Let's begin on the surface the binder covers: a patch of loops, strand segments and a short helical stretch, where a tryptophan and a histidine sit among several acidic side chains. It belongs to our target, the ferredoxin subunit of 3-phenylpropionate/trans-cinnamate dioxygenase from Actinomycetota.

Here is the target: MSEQLACMVADLKPGSAMLAELTLENGADVPVAIVRADDGDFYAIDDMCTHGEVSLSDGDVEGCFVECWGHGSRFDVRTGEPDELPAITPVKTYPVRVDGERVLVDVDAPKNSQKENA

And here is the starting design, a 94-residue minibinder: SDAEALRLAKRGLKLALRLEAIVKRLRLARFKRKNPELSDAEAERVFEARWFRDFGPKGLVQREYDGARTPRQKLAVVRFLIPVIRRIIRRLLQ

The two are predicted to dock like this:
Amino acid sequence: MSEQLACMVADLKPGSAMLAELTLENGADVPVAIVRADDGDFYAIDDMCTHGEVSLSDGDVEGCFVECWGHGSRFDVRTGEPDELPAITPVKTYPVRVDGERVLVDVDAPKNSQKENA
Amino acid sequence: SDAEALRLAKRGLKLALRLEAIVKRLRLARFKRKNPELSDAEAERVFEARWFRDFGPKGLVQREYDGARTPRQKLAVVRFLIPVIRRIIRRLLQ
Repeated sequence: MSEQLACMVADLKPGSAMLAELTLENGADVPVAIVRADDGDFYAIDDMCTHGEVSLSDGDVEGCFVECWGHGSRFDVRTGEPDELPAITPVKTYPVRVDGERVLVDVDAPKNSQKENA
Repeated sequence: SDAEALRLAKRGLKLALRLEAIVKRLRLARFKRKNPELSDAEAERVFEARWFRDFGPKGLVQREYDGARTPRQKLAVVRFLIPVIRRIIRRLLQ
């Protein structure tokens, strides 16, 4: 299993996000935005906004969406899909599992792969 | 003409910078509301550090304007940014 500890449940209040510096199995760094939605559930997405070079973990969380501080692109954290322009490319999403007080993320198994149907 | 495009671009830049300043104030206000445990001085320090990290010393608008090489490109940048920033302001005021 390639799950990694990203943060503790207590590190993140609902309606907020934080940066987790995770590592692929090949050793490459993956900056991940850990988002706790307003309902308390945890999600993991790429930290870099696909429209600009702005950290999504600094963005505003509302419901299950994160808004990039840059040009106001909005992403559904459940799917990675952009909800508002100017972004048109999804961000990668990753499996998240809460195990007691630990939030675990698998960066080697992106859920949406960032691709249309092949 | 390039001179006319640059004149219009500079005018648009002034407006875009004013709109960006409004966004910054509104985002800071939201940051304070989401972090009531921080004093105003602490909230402003943390927020400013994040803003600087994301946008640098010039901010997003100036940086994108300066990154455009020609007067026509500079004009296109401000024409794109102004409606985008207005939409952000409307959302932040909801």

The binder's first two helices meet the target's Trp69 and the acids Asp58, Asp60 and Glu67, while the loop between them reaches the target's Lys13. Helices 3 and 4 gather around the target's His71.

Every structure and every change in binding here is computed, and none has been checked by measurement. Substitutions are always in the binder, and each variant is built on, and compared with, the best design so far, which I call the parent.

## Variant 1

We change Lys34 to Ser in helix 1 and Ile88 to Asn in helix 4. The lysine hydrogen-bonds with the target's Lys13, Gly15 and Val61, and the isoleucine rests against His71 and Gly72. In predicted binding, this variant greatly underperforms the parent. Its placement on the target is uncertain, so there are no reliable contacts to explain why.

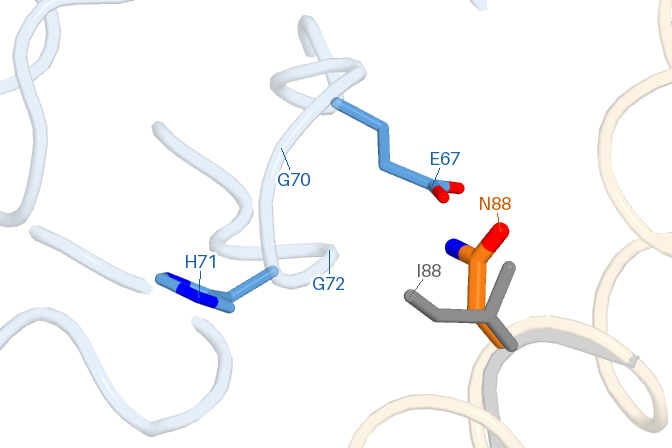
Ile88 to Asn, laid onto the parent's pose, with the old side chain gray, the new one orange, and target residues including His71 and Gly72 blue. Only one of the repeated predictions is pictured each time, with dashes for its possible hydrogen bonds; the text goes by what most predictions agree on, which may be fewer bonds.

## Variant 2

Next is Val84 to Asn, at a helix 4 position that touches the target's His71. As far as predicted binding goes, this is detrimental. No trustworthy pose emerges, so I can only suggest that a polar amide replaces valine's compact, branched surface poorly.

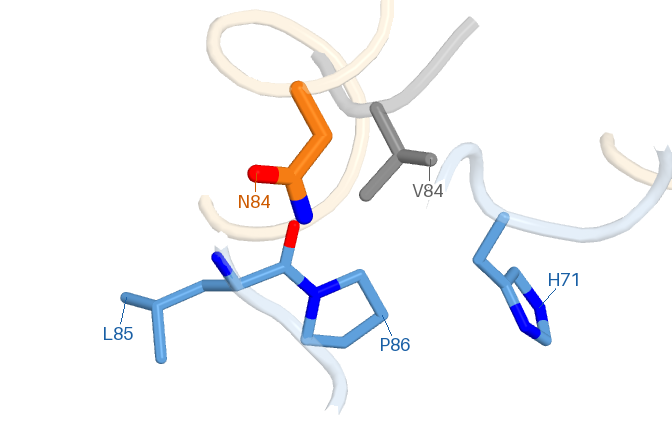
Val84 to Asn, beside the target's His71, Leu85 and Pro86.

## Variant 3

In helix 2 we change Asp54 to Asn. The aspartate lies against the target's Val54 and Asp58, bringing two negative charges together. My guess, from the prediction, is that this greatly strengthens binding.

Asparagine keeps the Val54 contact and hydrogen-bonds to the target's Asp58 and the backbone of Ser55. It is nearly the same size as aspartate, but neutral and able to donate hydrogen bonds, so it probably turns repulsion into attraction. This becomes the parent.

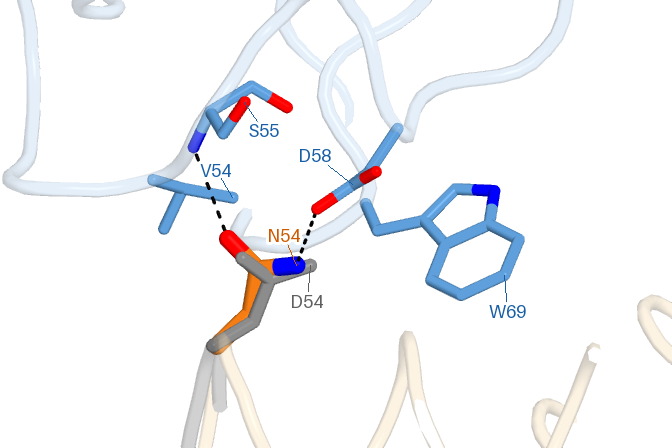
Asp54 to Asn, with the target's Val54, Ser55 and Asp58.

## Variant 4

Now we pair Arg27 to Lys, in helix 1, with Glu37 to Lys, in the following loop. The arginine forms salt bridges with the target's Asp60 and Glu67 and leans on Trp69; the glutamate pairs with Lys13. This variant's modelled binding falls far below the parent's.

Lys27 keeps the arginine's partners, and the binder's Arg87 gains a hydrogen bond, but Lys37 has no lasting contact. Reversing a charge opposite a target lysine is a plausible cost, though I cannot separate the substitutions.

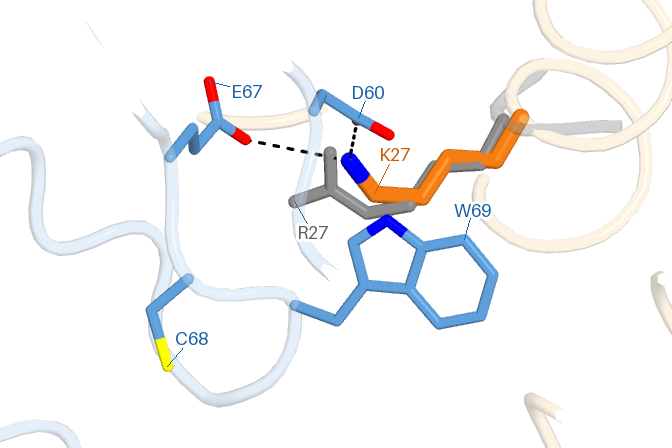
Arg27 to Lys, near the target's Asp60, Glu67 and Trp69.

## Variant 5

Helix 4 receives Phe80 to Thr and Arg91 to Glu. The phenylalanine touches the target's His71. The arginine bridges to the target's Glu67 and Glu84 and bonds to the Gly72 backbone, close to Arg74. For binding, the pair is predicted to be detrimental.

Thr80 loses hold of the histidine, and Glu91 puts negative charge beside both target glutamates. Lost packing and repulsion could both contribute.

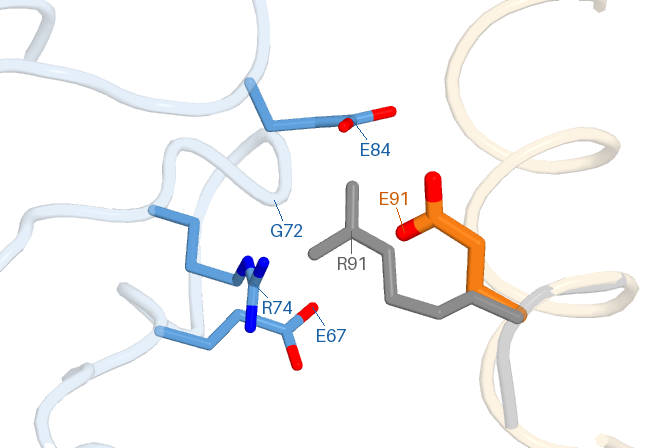
Arg91 to Glu, among the target's Glu67, Arg74 and Glu84.

## Variant 6

Here we combine Arg30 to Glu with Arg91 to Val. From helix 1, Arg30 pairs with the target's Asp60 and bonds to the Val61 backbone, while Arg91 holds the two target glutamates. I expect from the calculation that binding weakens greatly. The pose is unresolved, but removing two positive charges and adding a negative one seems ill suited to an acidic surface.

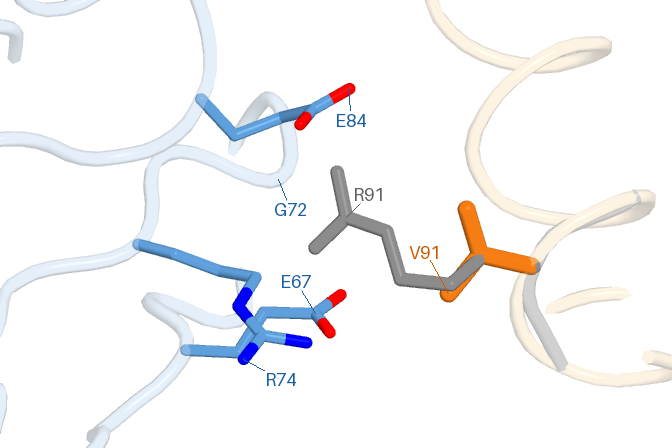
Arg91 to Val, laid onto the parent's pose, with the target's Glu67 and Glu84.

## Variant 7

Consider Arg18 to Lys in helix 1 and Arg72 to Ala in helix 4. Neither arginine consistently touches the target. This variant's predicted binding roughly parallels the parent's.

The replacements make no steady contact either, which probably explains the tolerance, although the binder's Arg91 loses its salt bridge to the target's Glu84. We keep the parent.

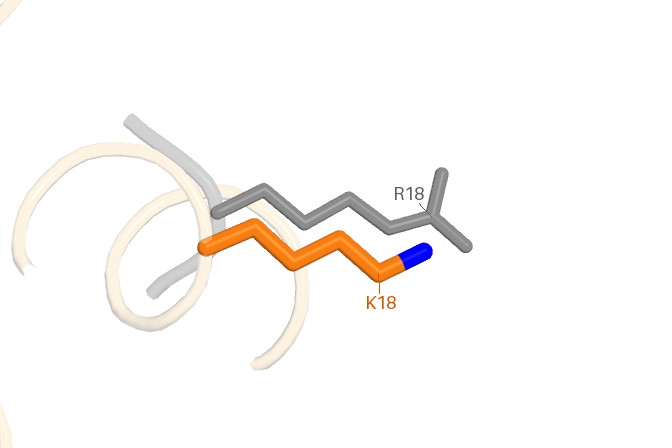
Arg18 to Lys, with no target residue close enough to draw.

## Variant 8

In helix 3 we change Leu60 to Arg. The leucine sits against the target's Gly70 and His71. As far as computed binding goes, the substitution is detrimental.

Arginine hydrogen-bonds to the Gly70 backbone but gives up the packing. That bond apparently does not repay the loss of a nonpolar contact.

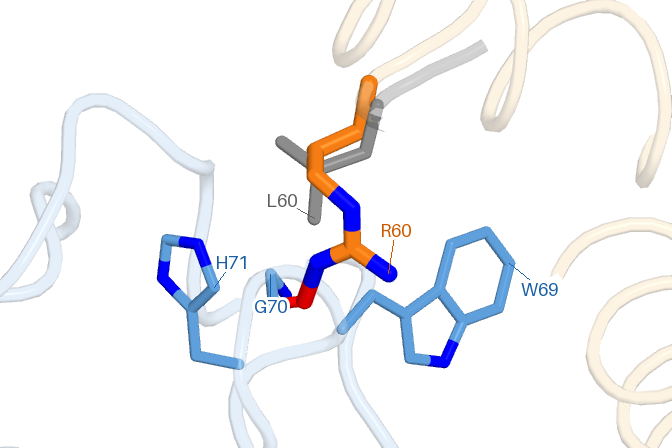
Leu60 to Arg, beside the target's Trp69, Gly70 and His71.

## Variant 9

Now come Arg50 to Lys and Val84 to Thr. Arg50, in helix 2, lies along the target's Asp58 and Trp69, and Val84 meets the target's His71. My reading of the prediction is that this pair strengthens binding.

Both replacements keep those contacts, and Lys50 adds a salt bridge to Asp58, although the binder's Arg87 loses a hydrogen bond. Threonine preserves valine's branched shape, as the earlier asparagine does not. The new bridge may explain the gain, but neither substitution is tested alone. Both join Asn54 in the new parent.

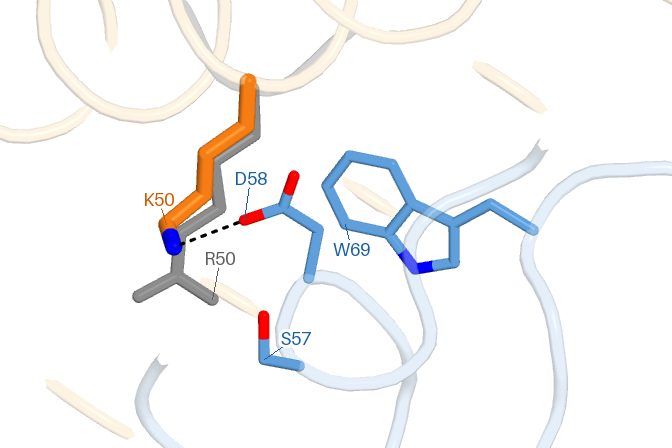
Arg50 to Lys, with the target's Ser57, Asp58 and Trp69.

## Variant 10

We change Phe47 to Leu and Arg91 to Leu. Phe47, in helix 2, touches the target's Trp69, and Arg91 engages the target's Glu67, Glu84 and Gly72. In modelled binding, this variant underperforms the parent by a wide margin.

Leu47 still reaches the tryptophan, but Leu91 holds nothing steadily. I suspect the lost arginine network matters, and new salt bridges from the binder's Lys34 and Arg87 apparently cannot compensate.

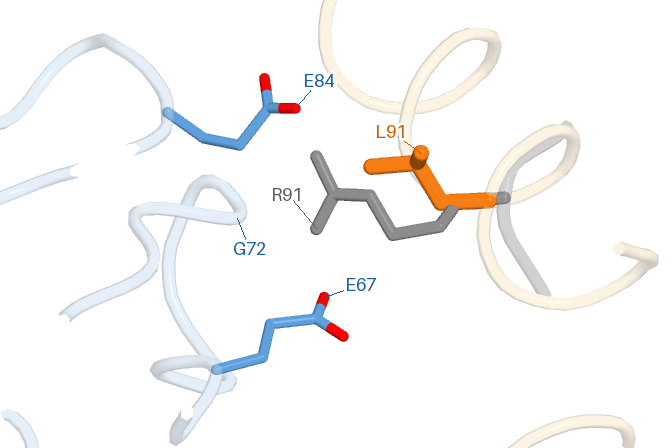
Arg91 to Leu, near the target's Glu67, Gly72 and Glu84.

## Variant 11

Take Arg30 to Phe with Trp51 to Tyr. The arginine engages the target's Asp60 and Val61, and the helix 2 tryptophan rests on the target's Trp69. Where binding is concerned, the pair is predicted to be strongly detrimental.

Phe30 still touches Asp60, without the salt bridge or the backbone bond, and Tyr51 only grazes Trp69. The variant probably pays for losing both charge pairing and aromatic surface.

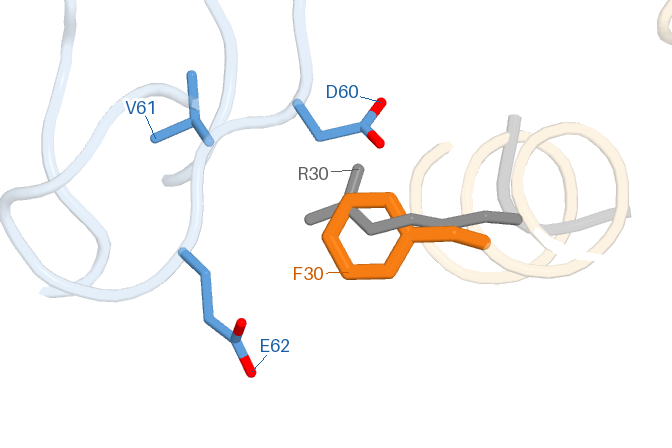
Arg30 to Phe, beside the target's Asp60, Val61 and Glu62.

## Variant 12

Within helix 2 we change Phe47 to Tyr and Arg53 to Ala. The phenylalanine contacts the target's Trp69, and the arginine forms a salt bridge with Asp58. My guess, following the model, is that binding weakens sharply.

Tyr47 keeps the ring contact, whereas Ala53 has no stable partner. The missing bridge is the simplest explanation, though the added hydroxyl could also carry a cost.

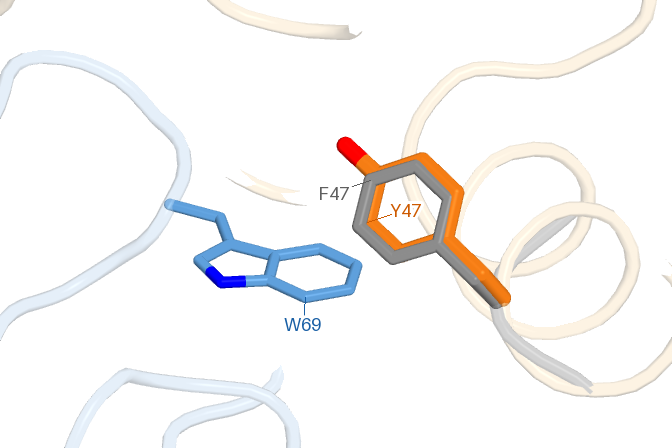
Phe47 to Tyr, with the target's Trp69.

## Variant 13

Next are Phe55 to Tyr and Ile88 to His. From helix 2, the phenylalanine covers the target's Val54, Trp69 and Gly70; the isoleucine covers His71 and Gly72. This variant's computed binding trails far behind the parent's.

Tyr55 keeps its packing and adds hydrogen bonds to the target's backbone, while His88 touches the target's Trp69 and Gly72, leaving His71. Contacts alone don't explain so large a drop. Perhaps burying polar groups here costs more than the bonds return.

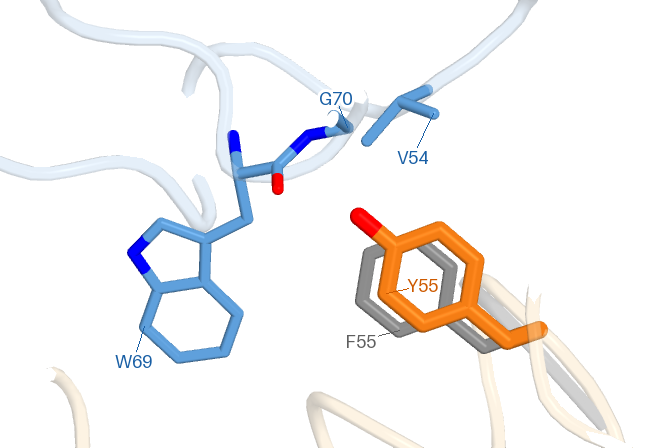
Phe55 to Tyr, with the target's Val54, Trp69 and Gly70.

## Variant 14

Now we change Arg27 to Lys and Arg91 to Lys. Both arginines pair with the target's Glu67, the first also with Asp60 and the second with Glu84. As far as predicted binding goes, this is detrimental.

The salt bridges all survive, but Lys91 lacks the arginine's packing and its bond to the target's Gly72 backbone. This suggests that arginine's broad, flat tip supplies something beyond charge at one or both positions.

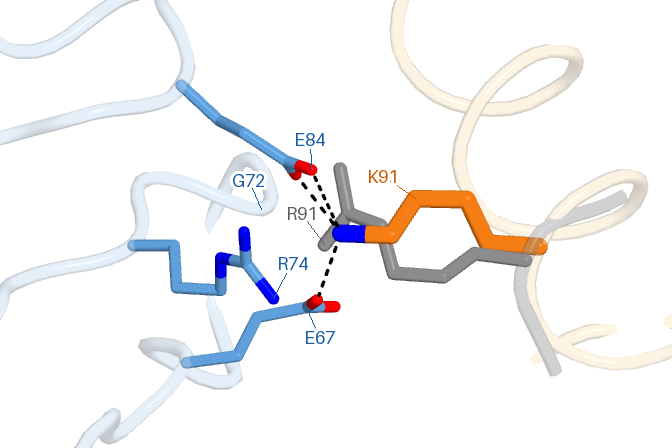
Arg91 to Lys, among the target's Glu67, Gly72 and Glu84.

## Variant 15

Here we have Lys34 to Tyr and Ile88 to Ser. The lysine's backbone bonds to the target's Lys13, and the isoleucine lies against His71 and Gly72. Going by the prediction, I expect much weaker binding.

Tyr34 keeps the backbone bond and touches the target's Gly15. Ser88 trades its packing for a hydrogen bond to the target's Glu67, and the binder's Asn35 lets go of Lys13. Position 88 may need nonpolar bulk, though it is never changed alone.

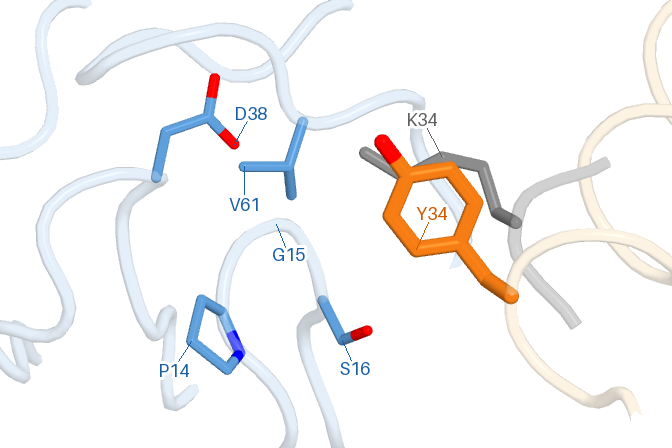
Lys34 to Tyr, near the target's Pro14, Gly15 and Val61.

## Variant 16

We change Asn54 to Thr. The asparagine touches the target's Val54 and hydrogen-bonds with Ser55 and Asp58. In predicted binding, this variant greatly underperforms the parent.

Threonine gives up those contacts for one with the target's Trp69, and the binder's Lys50 loses its salt bridge. Since threonine is also neutral, avoiding negative charge seems insufficient: the amide's reach and hydrogen bonds probably matter too.

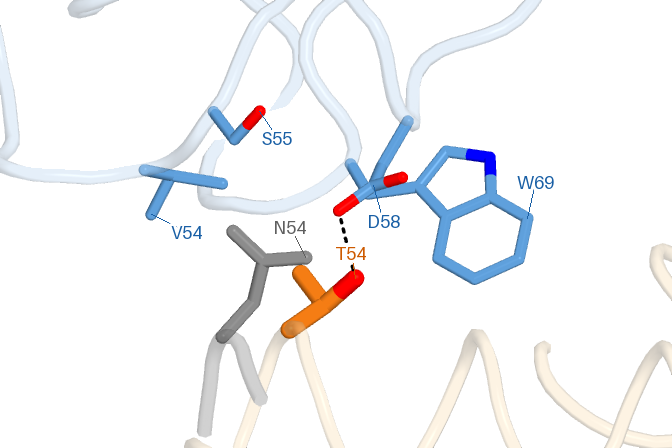
Asn54 to Thr, with the target's Val54, Ser55, Asp58 and Trp69.

## Variant 17

Consider Asn35 to Asp with Phe47 to Leu. The loop asparagine hydrogen-bonds to the target's Lys13, and the phenylalanine meets Trp69. For modelled binding, the combination is strongly detrimental.

Asp35 gains a salt bridge to Lys13, and Leu47 still touches Trp69. However, the binder's Lys34 loses its bond to Lys13, and its Lys50 no longer bridges to the target's Asp58. Those indirect losses, or the missing aromatic ring, may outweigh the new pairing.

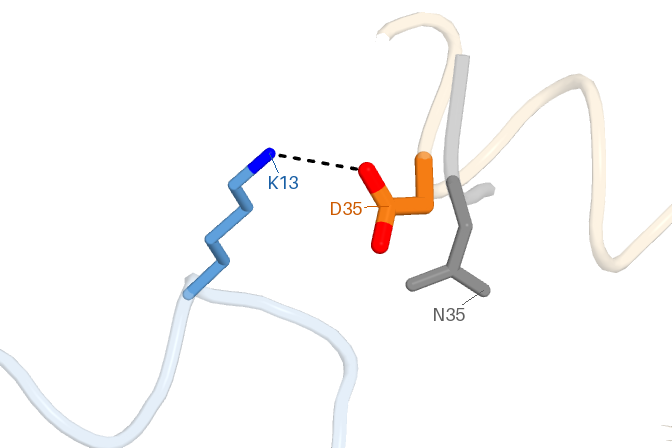
Asn35 to Asp, beside the target's Lys13.

## Variant 18

In helix 1 we change Arg27 to Asn. The arginine spans the target's Asp60 and Glu67 while lying against Trp69. My guess, based on the computation, is that this greatly weakens binding.

Asparagine only brushes Asp60 and Trp69, and both salt bridges disappear. It seems to lack the length and charge this site calls for.

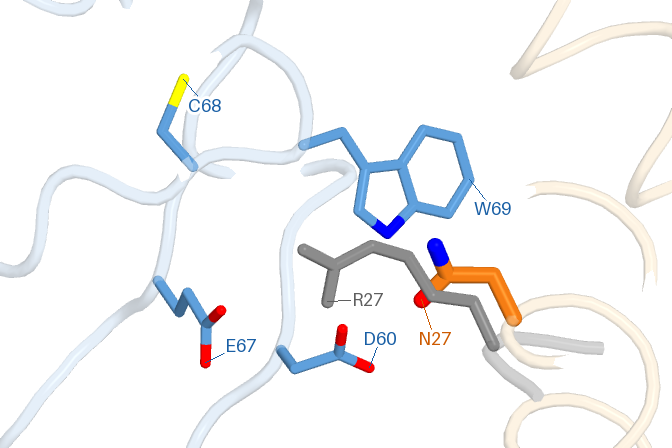
Arg27 to Asn, near the target's Asp60, Glu67 and Trp69.

## What this target wants

The best design overall is variant 9, carrying Arg50 to Lys, Asp54 to Asn and Val84 to Thr. It is predicted to bind far better than the starting design, and its interface is modelled with confidence.

Here is its sequence: SDAEALRLAKRGLKLALRLEAIVKRLRLARFKRKNPELSDAEAERVFEAKWFRNFGPKGLVQREYDGARTPRQKLAVVRFLIPTIRRIIRRLLQ

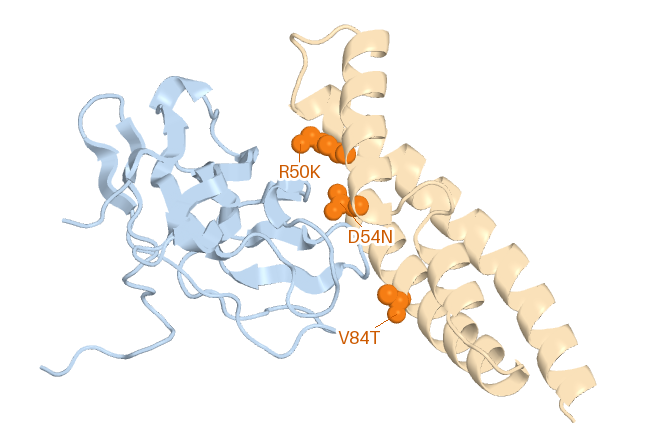
The final complex, with the target pale blue, the binder pale orange, and side chains that differ from the start as orange spheres.

So what do the predictions favor? First, they favor long, positive side chains facing the target's acids: Arg27 and Arg30 toward Asp60, Arg27 and Arg91 toward Glu67, Arg91 toward Glu84, and Lys50 and Arg53 toward Asp58. At binder position 54, the clearest single lesson, they favor asparagine, whose neutral amide bonds to the target's Ser55 and Asp58.

They also favor keeping the binder's aromatic Phe47, Trp51 and Phe55 around the target's Trp69. Along the target's Gly70 to Gly72, they favor Leu60, Phe80, Ile88 and a small branched residue at 84, and toward the target's Lys13, the existing Lys34, Asn35 and Glu37. Many of these preferences come from paired substitutions, so their individual weights are uncertain.

The predictions argue against placing acids beside the target's acids, shortening the side chains that reach them, and trading close nonpolar packing for an extra hydrogen bond.